Interviewer: The target is cell division protein SepF, from Mycoplasmatota: MAKNKKAFDRVEFVLFNDDIDVLKTADKLLEGRPLIVNFEEFDKIEANKILTFLSGVIYALDGEIEQIQDKIFLFATKEDYKDGSLRKFVREHKE

The starting nanobody, numbered sequentially along its chain, is: QVQLQESGGGLVQAGGSLRLSCAASGSDFEIKQAGWYRQAPGKQREFVAISAGQLTIYAGSVKGRFTISRDNAKNTVYLQMNSLEPEDTAVYYCNVGIQRKIYWGQGTQVTVSA

Predicted structure:
């Protein structure tokens, strides 16, 4: 049943691209979906603008951002971190 | 433009193996992110495996049994599925990021019989 999936099992993986609306990405966070967002298609300046906007959203949700790799970030709320699955994932793949 | 051709699905007994392939048409593209997703009857689509940069990510239900890989020279993404279980039965979709766009395959059926 409605079990409760671990937070990691609810993560949506997003390659940020020209067809993505940053506001719709924010809406996914507002709806409680943890995101791993890949900015590899974007240069550092573009990626930082989007990251700054989403950081504000995550702050309002009492959440955290974890950098996994150079241009790949995990966005999740405090509630999502409680079961440890996200931190375990980050620890296993962090560079 | 970019078309994805999925193959390798089918019927297999529990405990068996299948290898899915997803070939992107075109010679000048570099795949930036690749993934496999699946949708079982009556369920929502869920991720199975993602390859992004140096990061390789698996859903917990398949970790240790499934392996995603890429051959960038052939613009092809693979999913090696071992120790298959009936719960792995689903339509499997590949998903690739190329030139700041995302492309999805049409899906290939995998059926695992007890």
């Amino acid at each position: 049943m409605a079990k409760n999936k671990k937070a990691f099992d609810r993560v949506e993986f997003v390659l940020f691209n020209d067809d993505i609306d940053v506001l719709k990405t924010a809406d996914k966070l507002l709806e409680g979906r943890p995101l791993i967002v890949n900015f590899e298609e974007f240069d550092k300046i573009e990626a930082n603008k989007i990251l700054t906007f989403l950081s504000g959203v995550i702050y309002a949700l009492d959440g955290e951002i974890e950098q996994i790799q150079d241009k790949i970030f995990l966005f999740a709320t405090k509630e999502d971190y409680k079961d440890g699955s996200l931190r375990k994932f980050v620890r296993e793949h962090k560079e | 433009q970019v078309q994805l051709q999925e193959s390798g699905g089918g019927l297999v007994q529990a405990g068996g193996s299948l290898r899915l392939s997803c070939a992107a048409s075109g010679s000048d593209f570099e795949i930036k992110q690749a993934g496999w997703y699946r949708q079982a009857p009556g369920k929502q689509r869920e991720f199975v495996a993602i390859s992004a940069g140096q990061l390789t990510i698996y859903a917990g239900s398949v970790k240790g049994r499934f392996t995603i890989s890429r051959d960038n020279a052939k613009n092809t993404v693979y999913l090696q599925m071992n120790s298959l279980e009936p719960e792995d039965t689903a339509v499997y979709y590949c998903n690739v990021g190329i030139q700041r766009k995302i492309y999805w395959g049409q899906g290939t059926q995998v059926t695992v019989s007890a």

Designer: Every structure and outcome here comes from computed predictions, with no affinity measured.

Interviewer: What happens with I50N in CDR2 and Q99K in CDR3?

Designer: The design is far less likely to bind, by the model. In the starting baseline, I50 rests against the target's F13, while Q99 only grazes its E41. Asparagine may be too polar for that aromatic neighbour, but the new complex is too uncertain to assign blame.

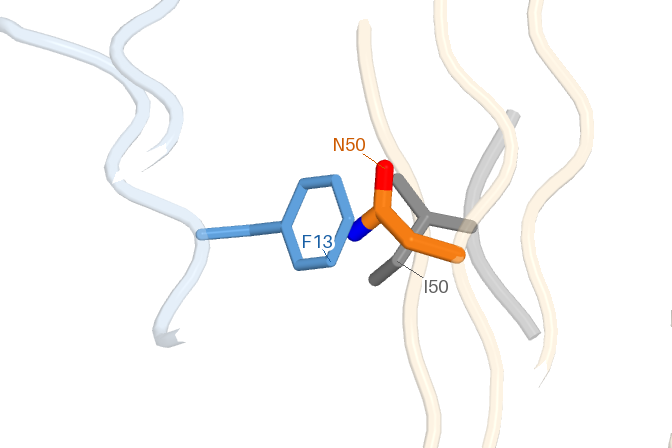
I50N beside the target's F13, with the old side chain gray, the new one orange and target residues blue. The close-ups each come from a single predicted structure, whose polar contacts are dashed; only those that persist from model to model count as bonds in the text.

Interviewer: And L55I in CDR2 with G97F in CDR3?

Designer: A predicted loss. L55 sits among the target's I68, I72 and H93, and G97 skims its L15 and E41. Either altered branching or an added ring could disturb the fit, though no reliable binding arrangement emerges to show which.

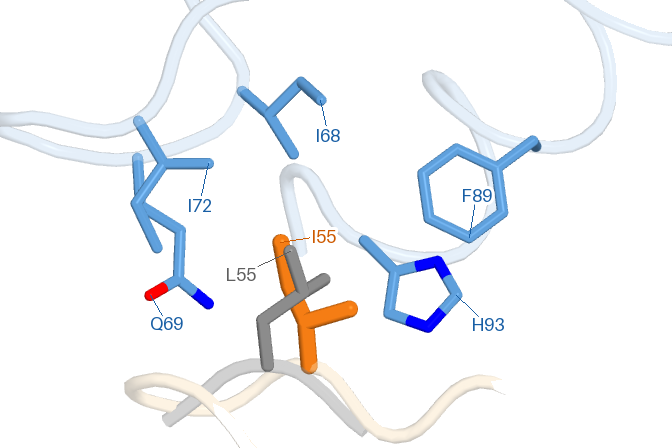
L55I with the target's I68, Q69, I72, F89 and H93.

Interviewer: How about A52I, G53K and L55M, all in CDR2?

Designer: Predicted affinity rises sharply, and this becomes the baseline. I52 reaches the target's I72, which alanine hardly met. G53's backbone hydrogen bond to target E40 gives way to a lysine that lies along E40 and I72 and hydrogen-bonds to D70's backbone. M55 keeps I72 and H93 while trading I68 for Q69. Fuller coverage around I72 probably helps, but the replacements share the credit.

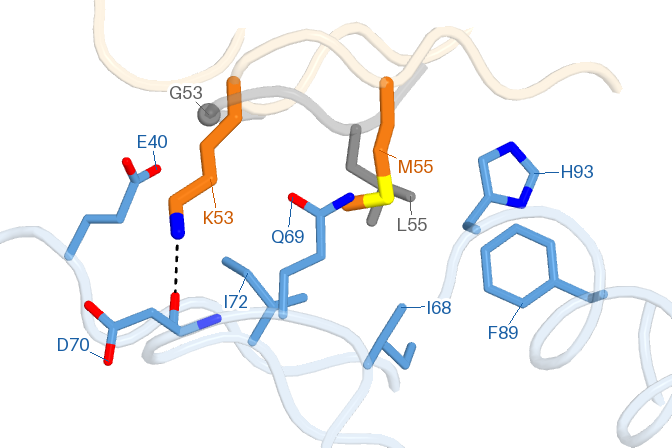
L55M and G53K among target residues including E40, Q69, D70, I72 and H93.

Interviewer: What does R100D do in CDR3?

Designer: It is predicted to diminish binding greatly. Arginine forms a salt bridge with the target's D18, nestles against E41 and F42, and hydrogen-bonds with the D18 and E41 backbones. Aspartate gives these up for a backbone hydrogen bond to N17 and brings negative charge close to D18, where repulsion is likely.

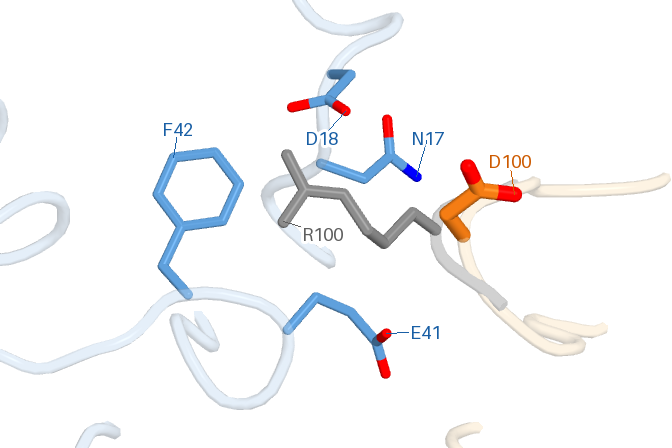
R100D with the target's N17, D18, E41 and F42.

Interviewer: And K32V in CDR1?

Designer: That brings a predicted gain, so V32 joins the baseline. Lysine leans on the target's E41 without forming a salt bridge, whereas valine touches both E40 and E41. A compact side chain may fit better against the glutamates' carbon portions.

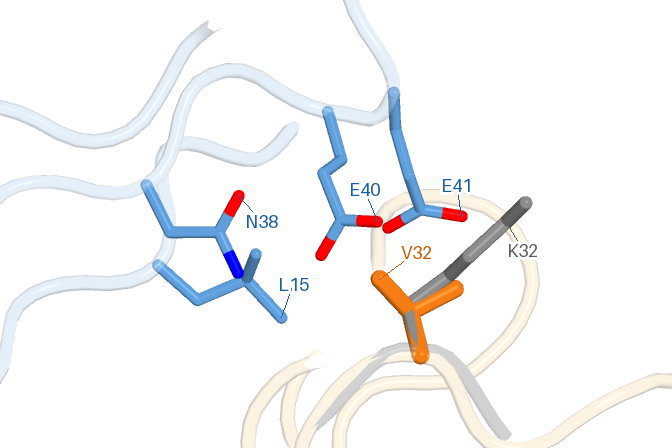
K32V with the target's L15, N38, E40 and E41.

Interviewer: What about I57V in CDR2 with I102L in CDR3?

Designer: Predicted affinity falls. V57 still meets the target's F8, F13 and F89, but L102 pulls away from its L15 and N17, and the binder's M55 loses target I72. Looser packing is a plausible cause, though neither replacement is isolated.

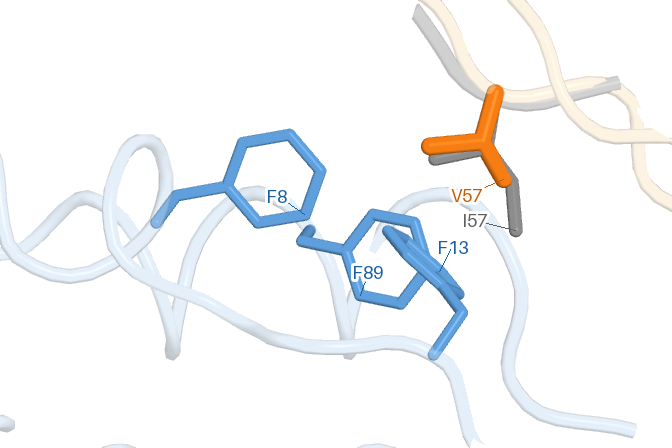
I57V with the target's F8, F13 and F89.

Interviewer: Suppose we combine I52L, K53G and Q99S?

Designer: By the model, that is less likely to bind. L52 only brushes the target's I72, G53 gives up lysine's contacts with E40 and the D70 backbone, and S99 loses a backbone hydrogen bond to E41. The binder's K63 also loses its salt bridge to target E92. Contacts gained with target I68 and Q69 apparently cannot compensate.

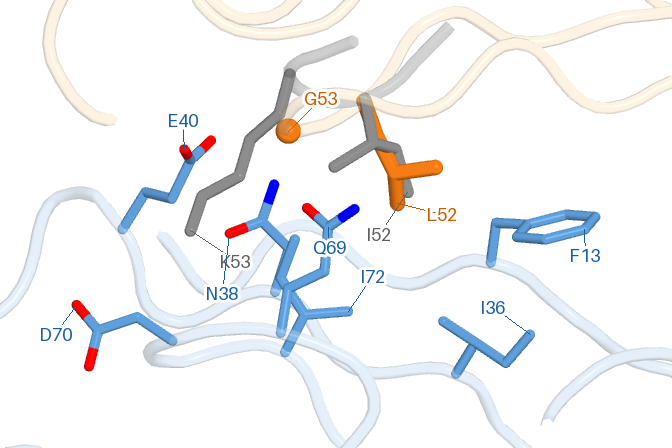
K53G and I52L near target residues including N38, E40, D70 and I72.

Interviewer: How does I50W fare?

Designer: It gives a large predicted loss. Tryptophan still touches the target's F13, but the binder's F47 leaves target F8, K63 parts from target E92, and R100 loses its hydrogen bond to target E41's backbone. The bulky ring may shift the whole nanobody.

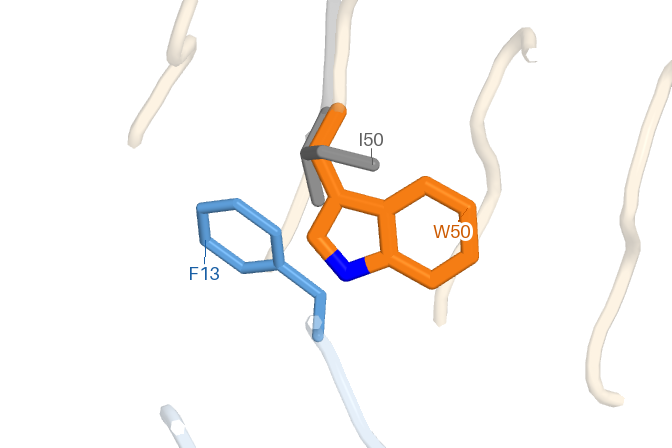
I50W beside the target's F13.

Interviewer: And I50V together with R100I?

Designer: Predicted affinity drops steeply. V50 retains the target's F13. I100 lies against its N17, D18 and E41, but loses F42, the D18 salt bridge and the hydrogen bonds to E41. The missing arginine is the likelier cause, although the smaller valine may contribute.

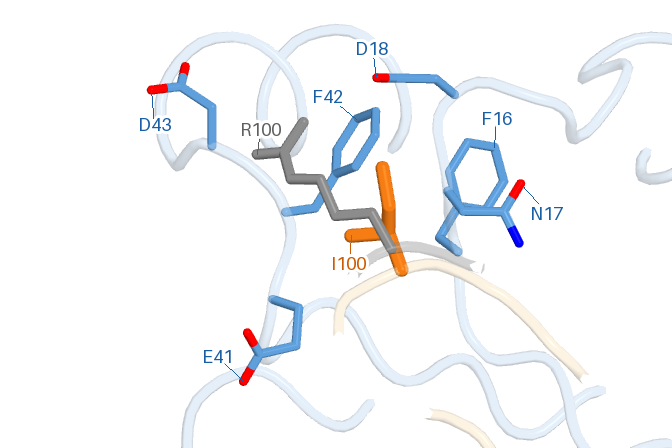
R100I among target residues including N17, D18, E41 and F42.

Interviewer: What comes of I52D and I57M in CDR2?

Designer: The design is much less likely to bind, by the model. The baseline's I52 meets the target's I72, and I57 meets its F8, F13 and F89. A charge beside I72 could be costly, as could a flexible methionine among those rings, but the complex cannot be placed reliably enough to tell.

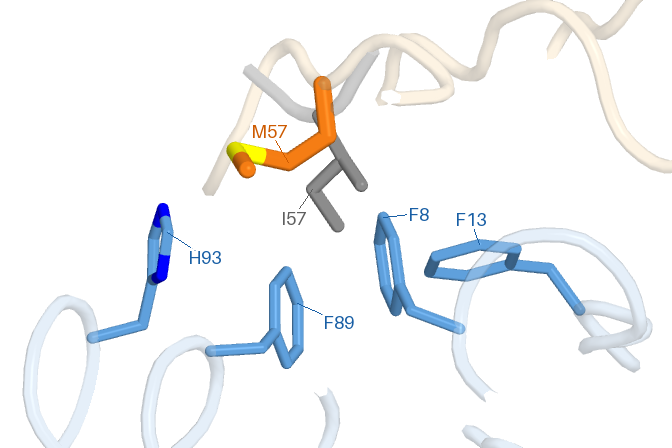
I57M with the target's F8, F13, F89 and H93.

Interviewer: What about E30S in CDR1 with I102S in CDR3?

Designer: The pair is predicted to boost binding, and both enter the baseline. S102 exchanges isoleucine's packing against the target's L15 and N17 for a hydrogen bond to N17, whose amide suits a hydroxyl. Position 30 has no lasting target contact either way, yet removing its negative charge could help near an acidic surface. Either replacement might be responsible.

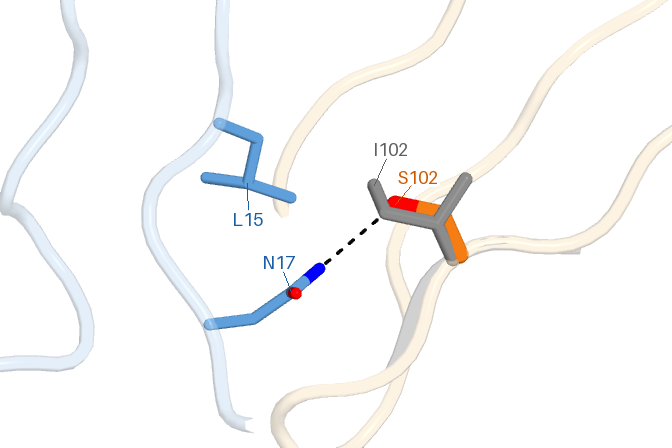
I102S with the target's L15 and N17.

Interviewer: And F29S in CDR1 with Q99N?

Designer: Predicted affinity stays about level, so the baseline stands. Neither residue at 29 engages the target consistently. N99 makes a backbone hydrogen bond to the target's E41, which Q99 only grazes, with no evident net benefit.

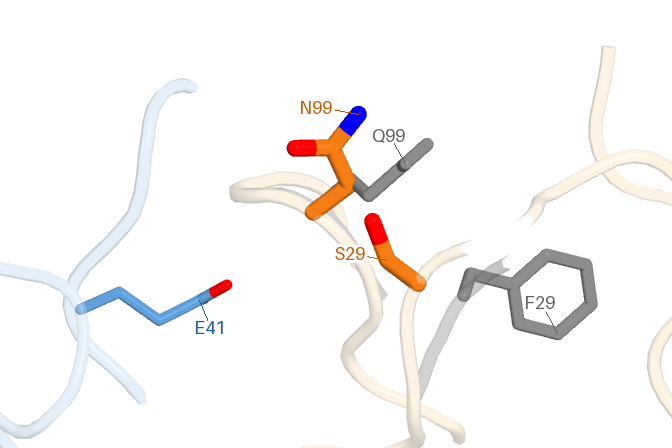
Q99N and F29S, shown with the target's E41.

Interviewer: What does I52E do?

Designer: It causes a large predicted loss. Glutamate abandons the target's I72 and hydrogen-bonds to its N38, while the binder's Q33 loses its own bond to N38. The design thus seems to sacrifice hydrophobic packing merely to swap hydrogen-bond partners, while adding negative charge near target E40.

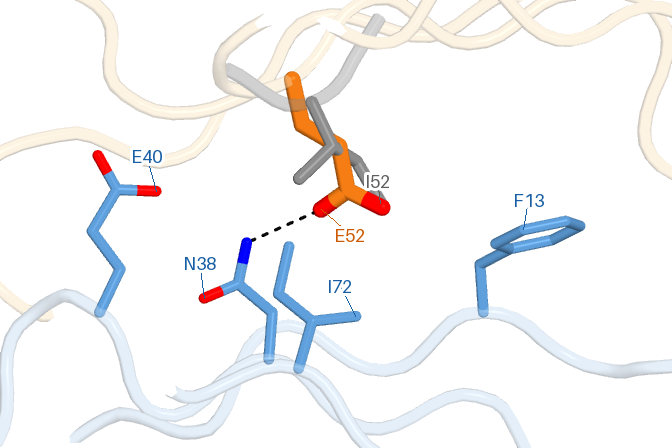
I52E with the target's F13, N38, E40 and I72.

Interviewer: And R100T?

Designer: That is predicted to diminish binding. In this baseline, arginine forms salt bridges to the target's D18 and E46. Threonine, short and neutral, makes only glancing contact with that loop region. The binder's K101 picks up target D19, but it seems a poor substitute.

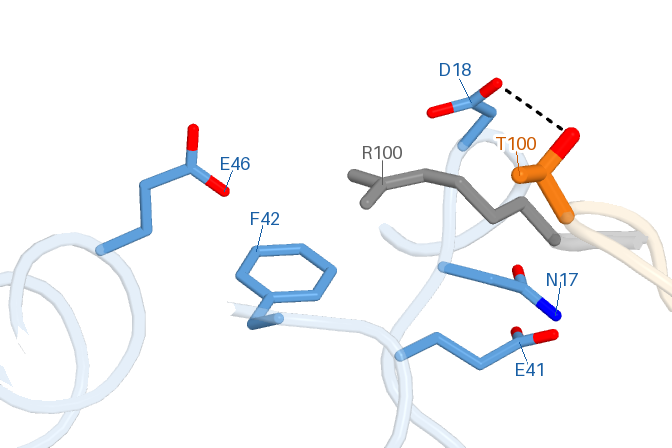
R100T with the target's N17, D18, E41, F42 and E46.

Interviewer: What about Q99N alone?

Designer: There is essentially no predicted change, and Q99 stays. Both amides merely skim the target's E41, so the backbone hydrogen bond seen alongside F29S is not a dependable feature of asparagine here.

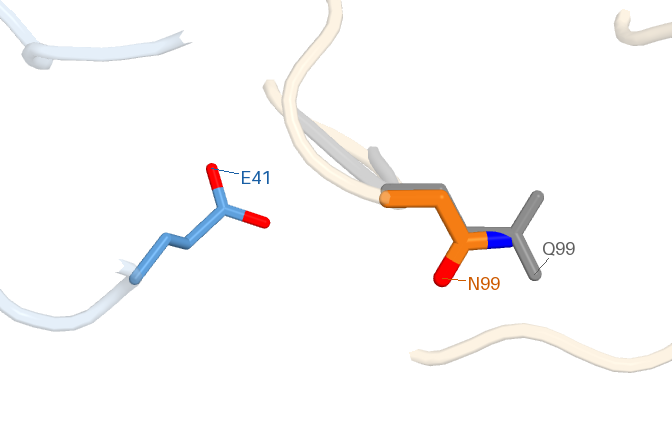
Q99N beside the target's E41.

Interviewer: How do T56I in CDR2 and R100M and S102D in CDR3 fare together?

Designer: Predicted affinity falls sharply. I56 loses threonine's faint contact with the target's H93. M100 preserves much of arginine's packing and backbone bonding but cannot form its salt bridges. D102 trades the hydrogen bond to target N17 for a backbone one to D19, and the binder's K63 loses target E92. Making CDR3 more negative beside acidic residues probably hurts, though the effects cannot be separated.

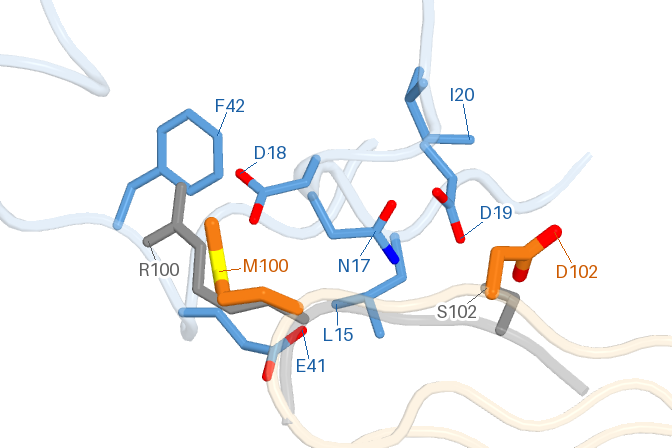
R100M and S102D among target residues including N17, D18, D19, E41 and F42.

Interviewer: Which design comes out best overall?

Designer: The one carrying E30S, K32V, A52I, G53K, L55M and I102S. It has a confidently modelled interface and a large predicted gain over the start.

Its sequence is: QVQLQESGGGLVQAGGSLRLSCAASGSDFSIVQAGWYRQAPGKQREFVAISIKQMTIYAGSVKGRFTISRDNAKNTVYLQMNSLEPEDTAVYYCNVGIQRKSYWGQGTQVTVSA

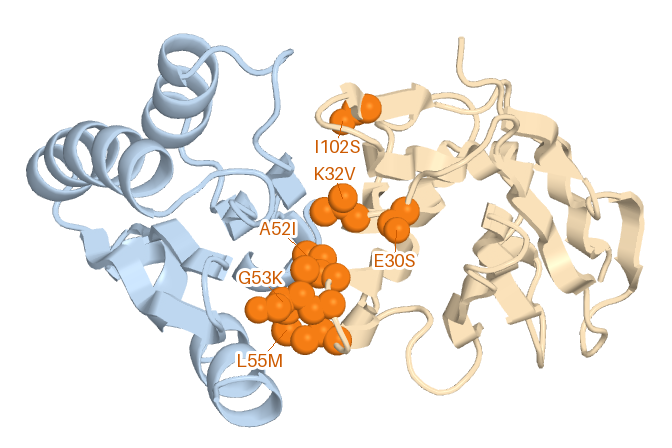
The whole final complex, with the target pale blue, the binder pale orange and side chains that differ from the start as orange spheres.

Interviewer: So what does this target want from a binder?

Designer: The predictions favor well-fitted hydrophobic side chains beside a positively charged anchor. The binder's F47, I50 and I57 cover the target's aromatic patch of F8, F13 and F89. Its I52, K53 and M55, introduced together, surround target I72, with the lysine also reaching D70's backbone. R100 supplies both length and positive charge for target D18 and E46, and every design replacing it is predicted to bind less well.

Around these, the predictions favor compact V32 against target E40 and E41, and retain Q33 at target N38 and K63 at target E92. Small, polar S102 appears to suit target N17, though its gain is shared with S30. They argue against tryptophan's bulk at binder position 50, acidic side chains at 52 or 100, and giving up the arginine's charge even when its packing survives.